Researcher: The target, annotated as an MHC class I antigen from Bacteroidales and possibly just one domain of it, is: MEPRYVIILDFCIGVLNIIRLTDEEVKESEQYNDFEEYLSTWENKYGFRLNNCQWMTTENLNVYWYENGQEVSREQF

The starting antibody Fv, numbered sequentially along each chain, is: VH: QVQLQQSGPGLVKPSGTLSLTCAVSGASVTDANTWSWVRQSPGRGLEWIGGINSGRITRYSPSLKSRVTMSVDQPKNQFSLHLTSVTAADTAVYYCARQRGYRMYWGQGTLVTVSS VL: DIQLTQSPSSLSVSVGDRVTITCRASQAIETTLAWYQQKPGKAPKLLLYAADFLESGVPSRFSGSGSGTDFTLTISSLQPEDFATYYCQHVGAITFFGGGTKVEIK

In silico complex, binder last:
């Protein structure tokens, strides 16, 4: 799976980063032993400590917002 | 770049209400940030007063919660602080701030004096 | 409520000295701690976050350590521009600051 999107939850402070990688960044990530090593170079850029985060990658990403069991728009959320 | 501009009176009478406003540019007050107020009395430390997460969820310092309210004015893209029943102990420099994770982005600061 | 206790409340030191400031949390906070520097008349400036991560543009003479309840800020060789007050901060749903440590010229 190509890591097109990275989702990083800093659960200690309640921050969710949703990051779309450019083609250049996807290619840059291949220079590292694993993707986690690549992500560790982003800590200052996005203000997180990777060891305090749960993270994942995905090729496709959709986000849906729910309140009281009903889907709402992002603006209503 | 997000910028914060504070406004409000610098003098408040005892038992009155301290009211300050922070105008936000470069972002919406409903964006995923905590919009907060922090104060610092002359010669002593920083005290977090409270914050509004994404313009919706408000949390207050336990020590001030009975006297503080905060609100958002979305059309004007501003957030505000109200502190009731003030005394001389509430004299301080008040800062609004954008809180993004560990990072605080501070307004210019407003000295508010509580005096007869 | 989380209490953050800084020690010492003030230091008299000389340029070139190694400075150590501690912050103790009343309960475990993992690494959800930041350090700020403040000079008179200015807003606080972030130095370190997540206990030991250096903020961009901050000199490498600043370092942090700790996890849980005991945290340390170290300045390896104090420079003239480092005379200031230093605060620790716990970042959570409710934010708490330490009482501050004033670093003064001897």
């Amino acid at each position: 799976m190509e890591p097109r999107y990275v989702i990083i939850l800093d659960f200690c402070i309640g921050v969710l980063n949703i990051i779309r990688l450019t083609d250049e960044e996807v290619k840059e990530s291949e220079q590292y032993n694993d993707f986690e090593e690549y992500l560790s170079t982003w800590e200052n850029k996005y203000g997180f400590r990777l060891n305090n985060c749960q993270w994942m990658t995905t090729e496709n990403l959709n986000v849906y917002w729910y309140e009281n069991g009903q889907e709402v728009s992002r603006e209503q959320f | 770049q997000v910028q914060l501009q504070q406004s409000g009176p610098g003098l408040v009478k005892p038992s009155g209400t301290l009211s300050l406003t922070c105008a936000v540019s470069g972002a919406s007050v409903t964006d995923a940030n905590t919009w907060s107020w922090v104060r610092q009395s002359p010669g002593r430390g920083l005290e977090w007063i409270g914050g509004i997460n994404s313009g919706r969820i408000t949390r207050y310092s336990p020590s001030l919660k009975s006297r503080v309210t905060m609100s958002v004015d979305q059309p004007k893209n501003q957030f505000s602080l109200h502190l009731t029943s003030v005394t001389a102990a509430d004299t301080a420099v008040y800062y609004c701030a954008r809180q993004r994770g560990y990072r605080m982005y501070w307004g210019q600061g407003t000295l508010v004096t509580v005096s007869s | 409520d989380i209490q953050l206790t800084q020690s010492p409340s003030s230091l008299s030191v000389s340029v070139g000295d190694r400075v150590t400031i501690t912050c103790r949390a009343s309960q475990a906070i993992e690494t959800t701690l930041a350090w700020y520097q403040q000079k008179p008349g200015k807003a606080p400036k972030l130095l370190l976050y997540a206990a030991d991560f250096l903020e961009s543009g901050v000199p490498s003479r600043f370092s942090g350590s700790g996890s849980g309840t005991d945290f340390t800020l170290t300045i390896s060789s104090l420079q003239p521009e480092d005379f200031a007050t230093y605060y620790c901060q716990h970042v959570g749903a409710i934010t708490f600051f330490g009482g501050g440590t004033k670093v003064e010229i001897k």

Where does it sit?

Modeller: Its light-chain CDR-L2 lies against target E43 and N44, in a helix, and the G47 to R49 loop. CDR-H3, CDR-L1 and CDR-L3 gather around target I13, while CDR-H2 reaches the target's C-terminus. All structures and binding effects here are predicted from modelled interfaces, not measured. Each step is compared with the template, the best design so far.

Researcher: After heavy-chain R100S and light-chain Y49I, how well does it bind?

Modeller: Probably less well. In CDR-H3, serine gives up the arginine's hydrogen bond to target N17. The framework tyrosine bonds to target E43's backbone and rests on G47 and F48, whereas isoleucine only grazes G47. Either loss could matter.

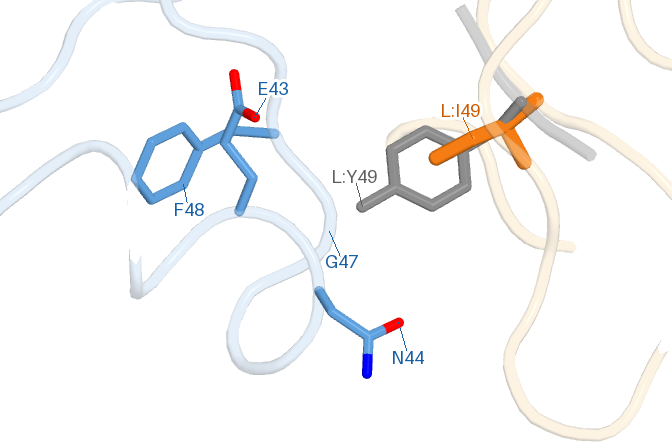
Light-chain Y49I beside target E43, N44, G47 and F48, with the old side chain gray, the new orange and the target blue. In every panel, a dashed line is a polar contact in that particular model; the discussion ignores those that don't recur across predictions.

Researcher: Does light-chain Y49L alone lose or gain affinity?

Modeller: Neither, by prediction. Leucine keeps the packing against target G47 but drops the hydrogen bond, and light-chain F53 picks up target N44. The tyrosine seems dispensable, though the template stays unchanged.

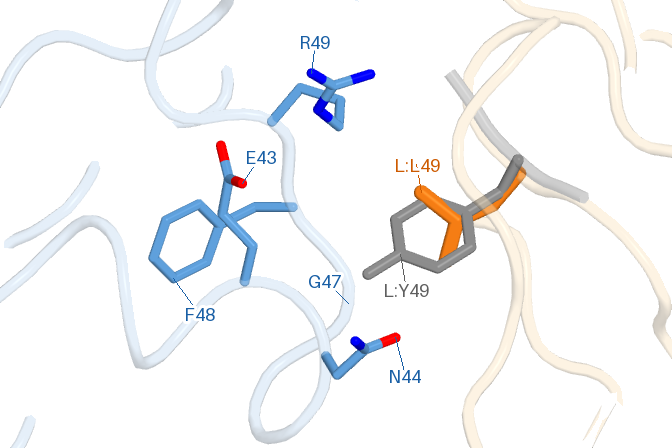
Light-chain Y49L with target E43, N44 and G47 to R49.

Researcher: Does light-chain F53Y improve binding?

Modeller: Yes, predicted binding goes up. This CDR-L2 ring still lies against target E43 and R49, and its new hydroxyl can hydrogen-bond to E43. Adding a polar bond without sacrificing packing probably explains the gain. This becomes the template.

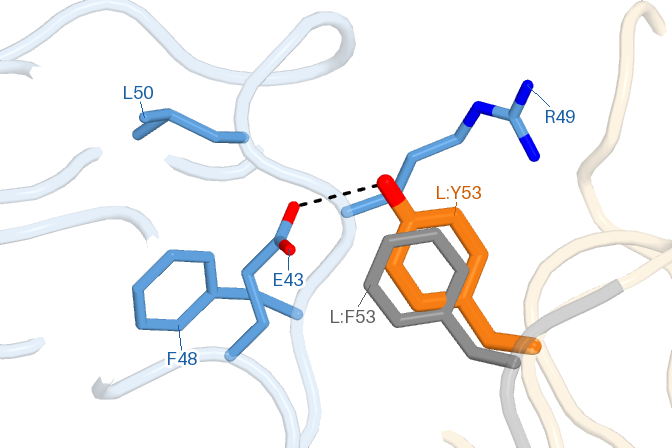
Light-chain F53Y with target E43, F48, R49 and L50.

Researcher: How does it bind after light-chain A50N?

Modeller: Probably far less well. The CDR-L2 alanine sits against target R49 and bonds to it through its backbone. With asparagine, no reliable pose emerges, so there are no new contacts to explain the drop.

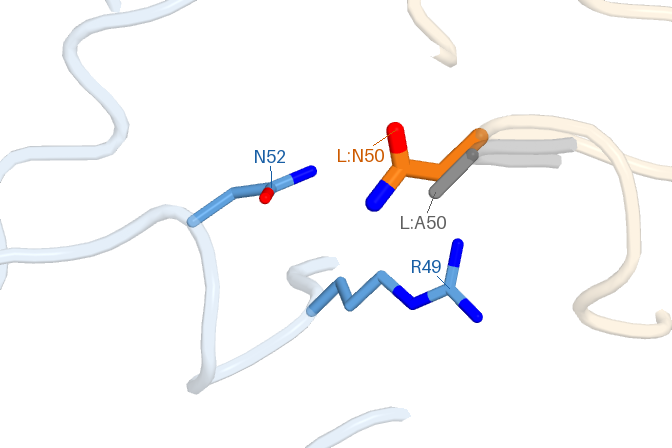
Light-chain A50N with target R49 and N52.

Researcher: Is affinity lost or gained with heavy-chain R56G plus light-chain E30G and T31Y?

Modeller: It is predicted to be lost. In CDR-H2, glycine removes the arginine's packing and hydrogen bonds to the backbone of target Q76 and F77. In CDR-L1, a faint contact with target C12 disappears, and tyrosine fails to keep threonine's bond to target N52. The blame can't be divided.

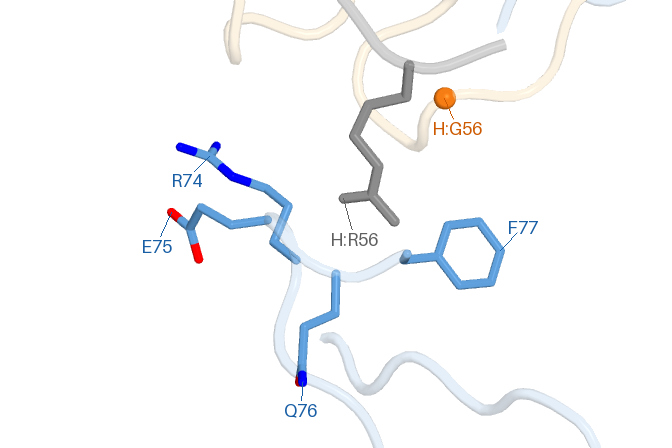
Heavy-chain R56G with target R74 to F77.

Researcher: Do heavy-chain G101K and light-chain E30R and A50N together help?

Modeller: Yes, modelled binding rises, and all are carried forward. Where CDR-H3's glycine only brushes the target, lysine lies on V15 and bonds to N17. Light-chain R30 stretches over target F11, C12 and N52, bonding to N52 and the N51 backbone. Light-chain N50 keeps alanine's hold on target R49 and adds a bond to G47's backbone.

The pose also shifts: heavy-chain Y102 gains target D10, while heavy-chain R100 and R103 lose their hydrogen bonds. Since A50N fares badly alone, its effect apparently depends on its surroundings.

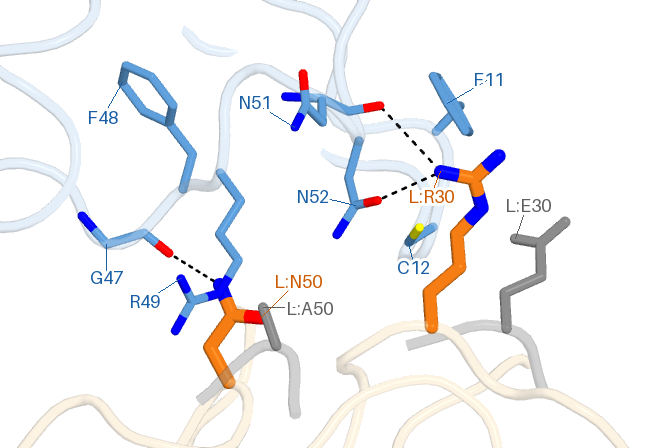
Light-chain E30R and A50N with target F11, C12, G47 to R49, N51 and N52.

Researcher: And how is binding after heavy-chain Y102F?

Modeller: Probably much weaker. This CDR-H3 tyrosine rests on target D10 and I13 and hydrogen-bonds to D10. Phenylalanine lacks only the hydroxyl, yet yields no dependable pose, suggesting that this bond anchors the shifted arrangement.

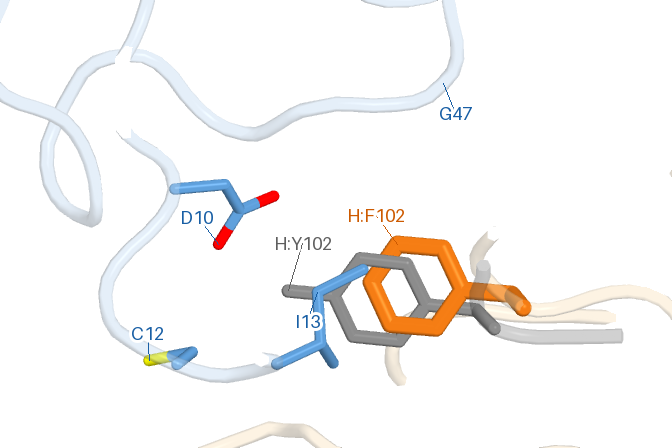
Heavy-chain Y102F with target D10, C12, I13 and G47.

Researcher: Do heavy-chain N53D and light-chain T31E lose or gain affinity?

Modeller: They gain in the prediction and join the template. Heavy-chain 53, in CDR-H2, has no stable contact either way. Glutamate, like threonine, lies against target R49 and bonds to N52. Elsewhere, heavy-chain K101 gains a bond to target Y46's backbone, while light-chain R30 and N50 lose theirs to the target backbone. Negative charge near target R49 may help, but the contacts don't settle it.

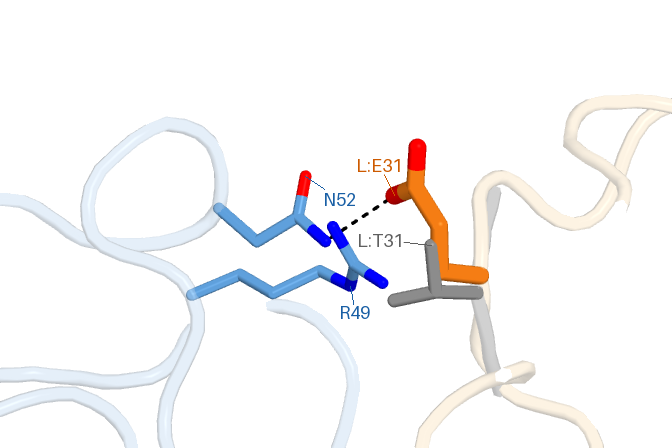
Light-chain T31E with target R49 and N52.

Researcher: Does heavy-chain R56P make it bind better?

Modeller: No, predicted binding stays about the same, so the template stands. Arginine bonds to the backbone of target E75 to F77, while proline merely skims F77. Those bonds apparently contribute little net benefit, perhaps because chain ends tend to be mobile.

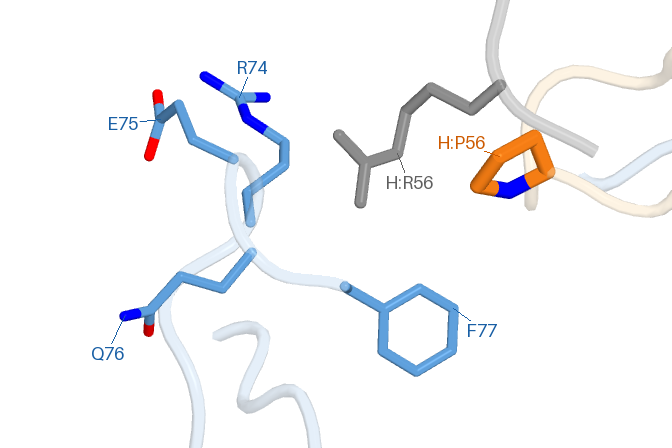
Heavy-chain R56P with target R74 to F77.

Researcher: What about binding after heavy-chain Y102L with light-chain E31W and Y49R?

Modeller: Probably far worse, and the pose is too uncertain to read. The outgoing heavy-chain tyrosine and light-chain glutamate bond to target D10 and N52 respectively; light-chain Y49 by now hardly reaches G47. Losing the hydroxyl at heavy-chain 102 could suffice, as with phenylalanine, but the other substitutions may contribute.

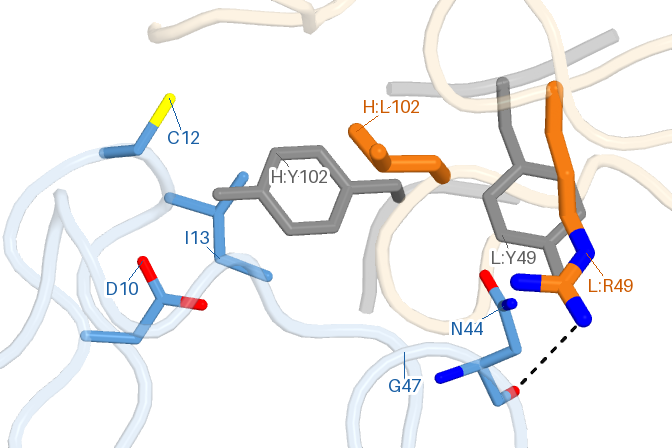
Heavy-chain Y102L and light-chain Y49R with target D10, C12, I13, N44 and G47.

Researcher: Does affinity fall or rise with heavy-chain I57T and R100H?

Modeller: Computed affinity rises, and both are kept. Neither the CDR-H2 position nor the CDR-H3 one holds a lasting target contact before or after, so contacts don't explain this gain.

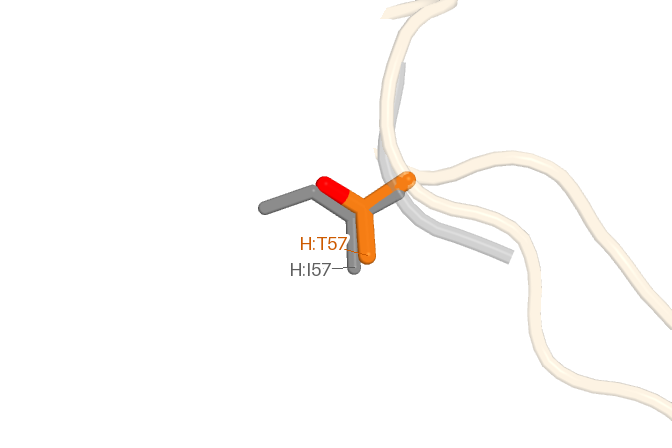
Heavy-chain I57T, with no target residue close enough to draw.

Researcher: Do heavy-chain N33D and R56P together improve binding?

Modeller: Yes, it is expected to improve, giving a new template. Heavy-chain 33, in CDR-H1, makes no consistent contact. Heavy-chain R56 at this stage bonds to target R74's backbone but sits near its positive charge. Proline, just brushing F77, removes that likely repulsion, and the backbones of heavy-chain S54 and G55 now bond to target R74. Light-chain N50 also adds a bond to target R49. Proline alone makes little difference in the earlier template, so the aspartate or the changed context may matter.

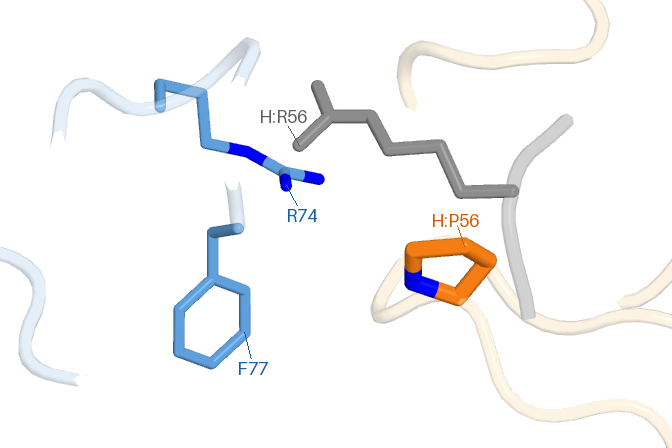
Heavy-chain R56P with target R74 and F77.

Researcher: How well does it bind after light-chain E31Y and A51T?

Modeller: Probably less well. Tyrosine keeps the packing against target R49 but loses glutamate's charge and its bond to N52. CDR-L2 position 51 only grazes target R49 either way. New bonds from light-chain R30 to target N51 and N52 apparently don't compensate.

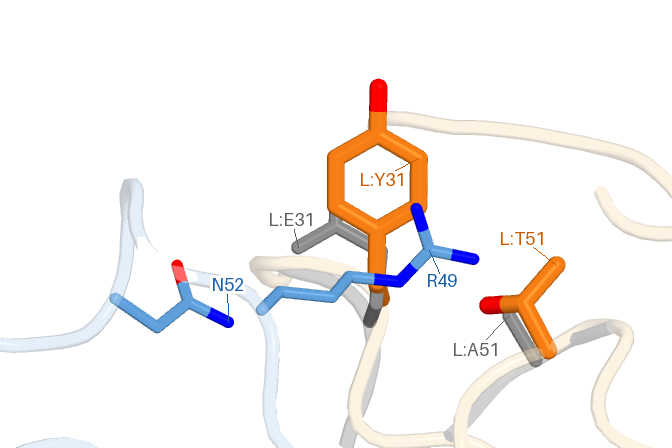
Light-chain E31Y and A51T with target R49 and N52.

Researcher: Is it a loss or a gain for heavy-chain Y102T with light-chain Y53R?

Modeller: A large predicted loss. Threonine still touches target I13 but lets go of D10. Light-chain Y53 covers target E43 and G47 to R49, bonding to F48's backbone. Arginine instead salt-bridges E43 and bonds to N44, abandoning the loop packing and bringing positive charge near target R49. Light-chain E31 loses its contacts too. The salt bridge seems a poor exchange for all this.

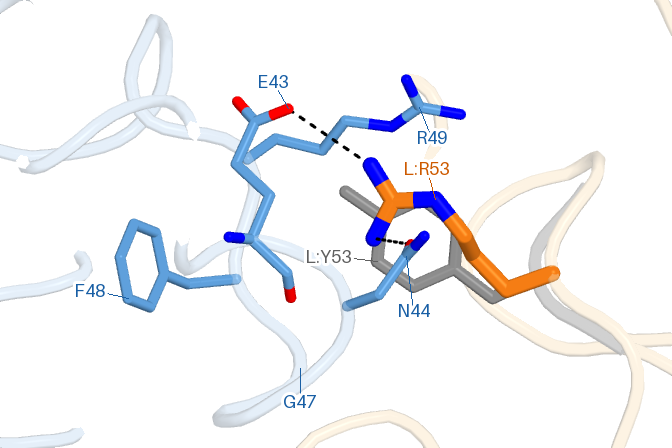
Light-chain Y53R with target E43, N44 and G47 to R49.

Researcher: Do light-chain R30H and D52T strengthen binding?

Modeller: No, it is predicted to bind worse. Histidine keeps target C12 and N52 but doesn't reach F11. In CDR-L2, threonine reduces aspartate's salt bridge with target R49 to a hydrogen bond, and light-chain N50 also loses a bond to R49. Both reach and charge may count.

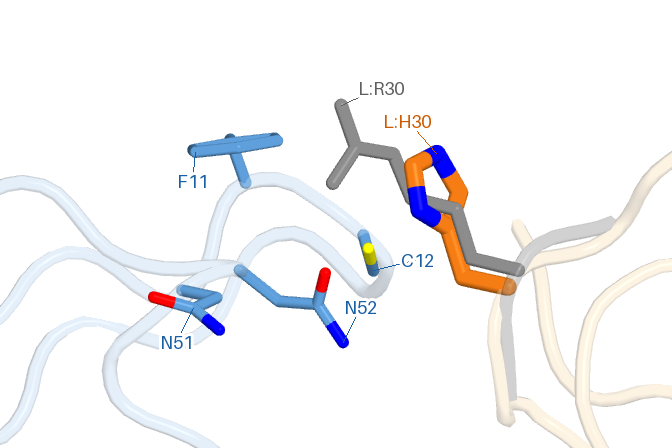
Light-chain R30H with target F11, C12, N51 and N52.

Researcher: After light-chain N50S and V91R, how does it bind?

Modeller: Probably far less well. Serine stays against target R49 and finds N52, but loses asparagine's bonds to G47 and R49. In CDR-L3, valine sits snugly on target I13, whereas the long, charged arginine only skims C12 and I13. Light-chain E31 also disengages. Either substitution could be responsible.

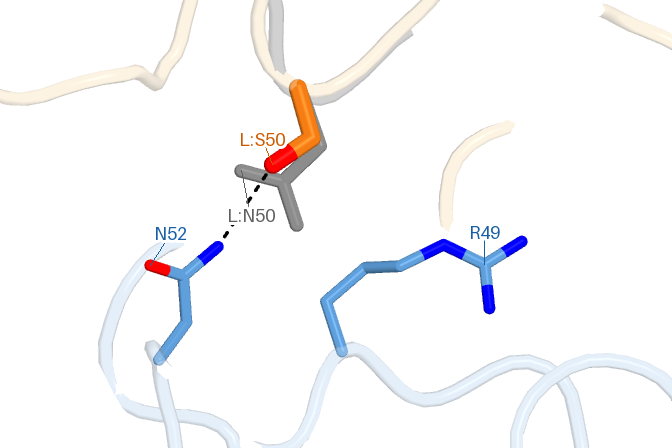
Light-chain N50S with target R49 and N52, the old binder overlaid on the new pose.

Researcher: Which design is best overall?

Modeller: The one carrying heavy-chain N33D, N53D, R56P, I57T, R100H and G101K, with light-chain E30R, T31E, A50N and F53Y. It is predicted to bind far better than the start, with a confidently modelled interface: VH: QVQLQQSGPGLVKPSGTLSLTCAVSGASVTDADTWSWVRQSPGRGLEWIGGIDSGPTTRYSPSLKSRVTMSVDQPKNQFSLHLTSVTAADTAVYYCARQHKYRMYWGQGTLVTVSS VL: DIQLTQSPSSLSVSVGDRVTITCRASQAIRETLAWYQQKPGKAPKLLLYNADYLESGVPSRFSGSGSGTDFTLTISSLQPEDFATYYCQHVGAITFFGGGTKVEIK

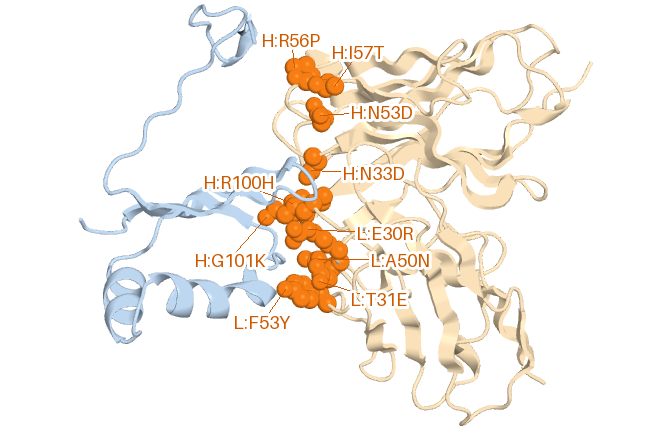
The final complex, target pale blue and binder pale orange, with side chains that differ from the start as orange spheres.

Researcher: What does this target want from a binder?

Modeller: The predictions favor tyrosine at heavy-chain 102, bonding to target D10 and covering I13, and at light-chain 53, lying along target E43 and the G47 to R49 loop. Single substitutions support both.

The remaining evidence comes from combinations. Around target R49, it favors acidic side chains at light-chain 31 and 52, with asparagine at 50 in the shifted pose. Long basic side chains suit light-chain 30, spanning target F11, C12 and N52, and heavy-chain 101, reaching V15 and N17. A compact hydrophobic residue at light-chain 91 suits target I13, and the CDR-H2 backbone can hold target R74.

The predictions argue against losing the hydroxyl at heavy-chain 102, putting bulky aromatics at light-chain 31, introducing light-chain A50N alone, or crowding target R49 and R74 with positive charge.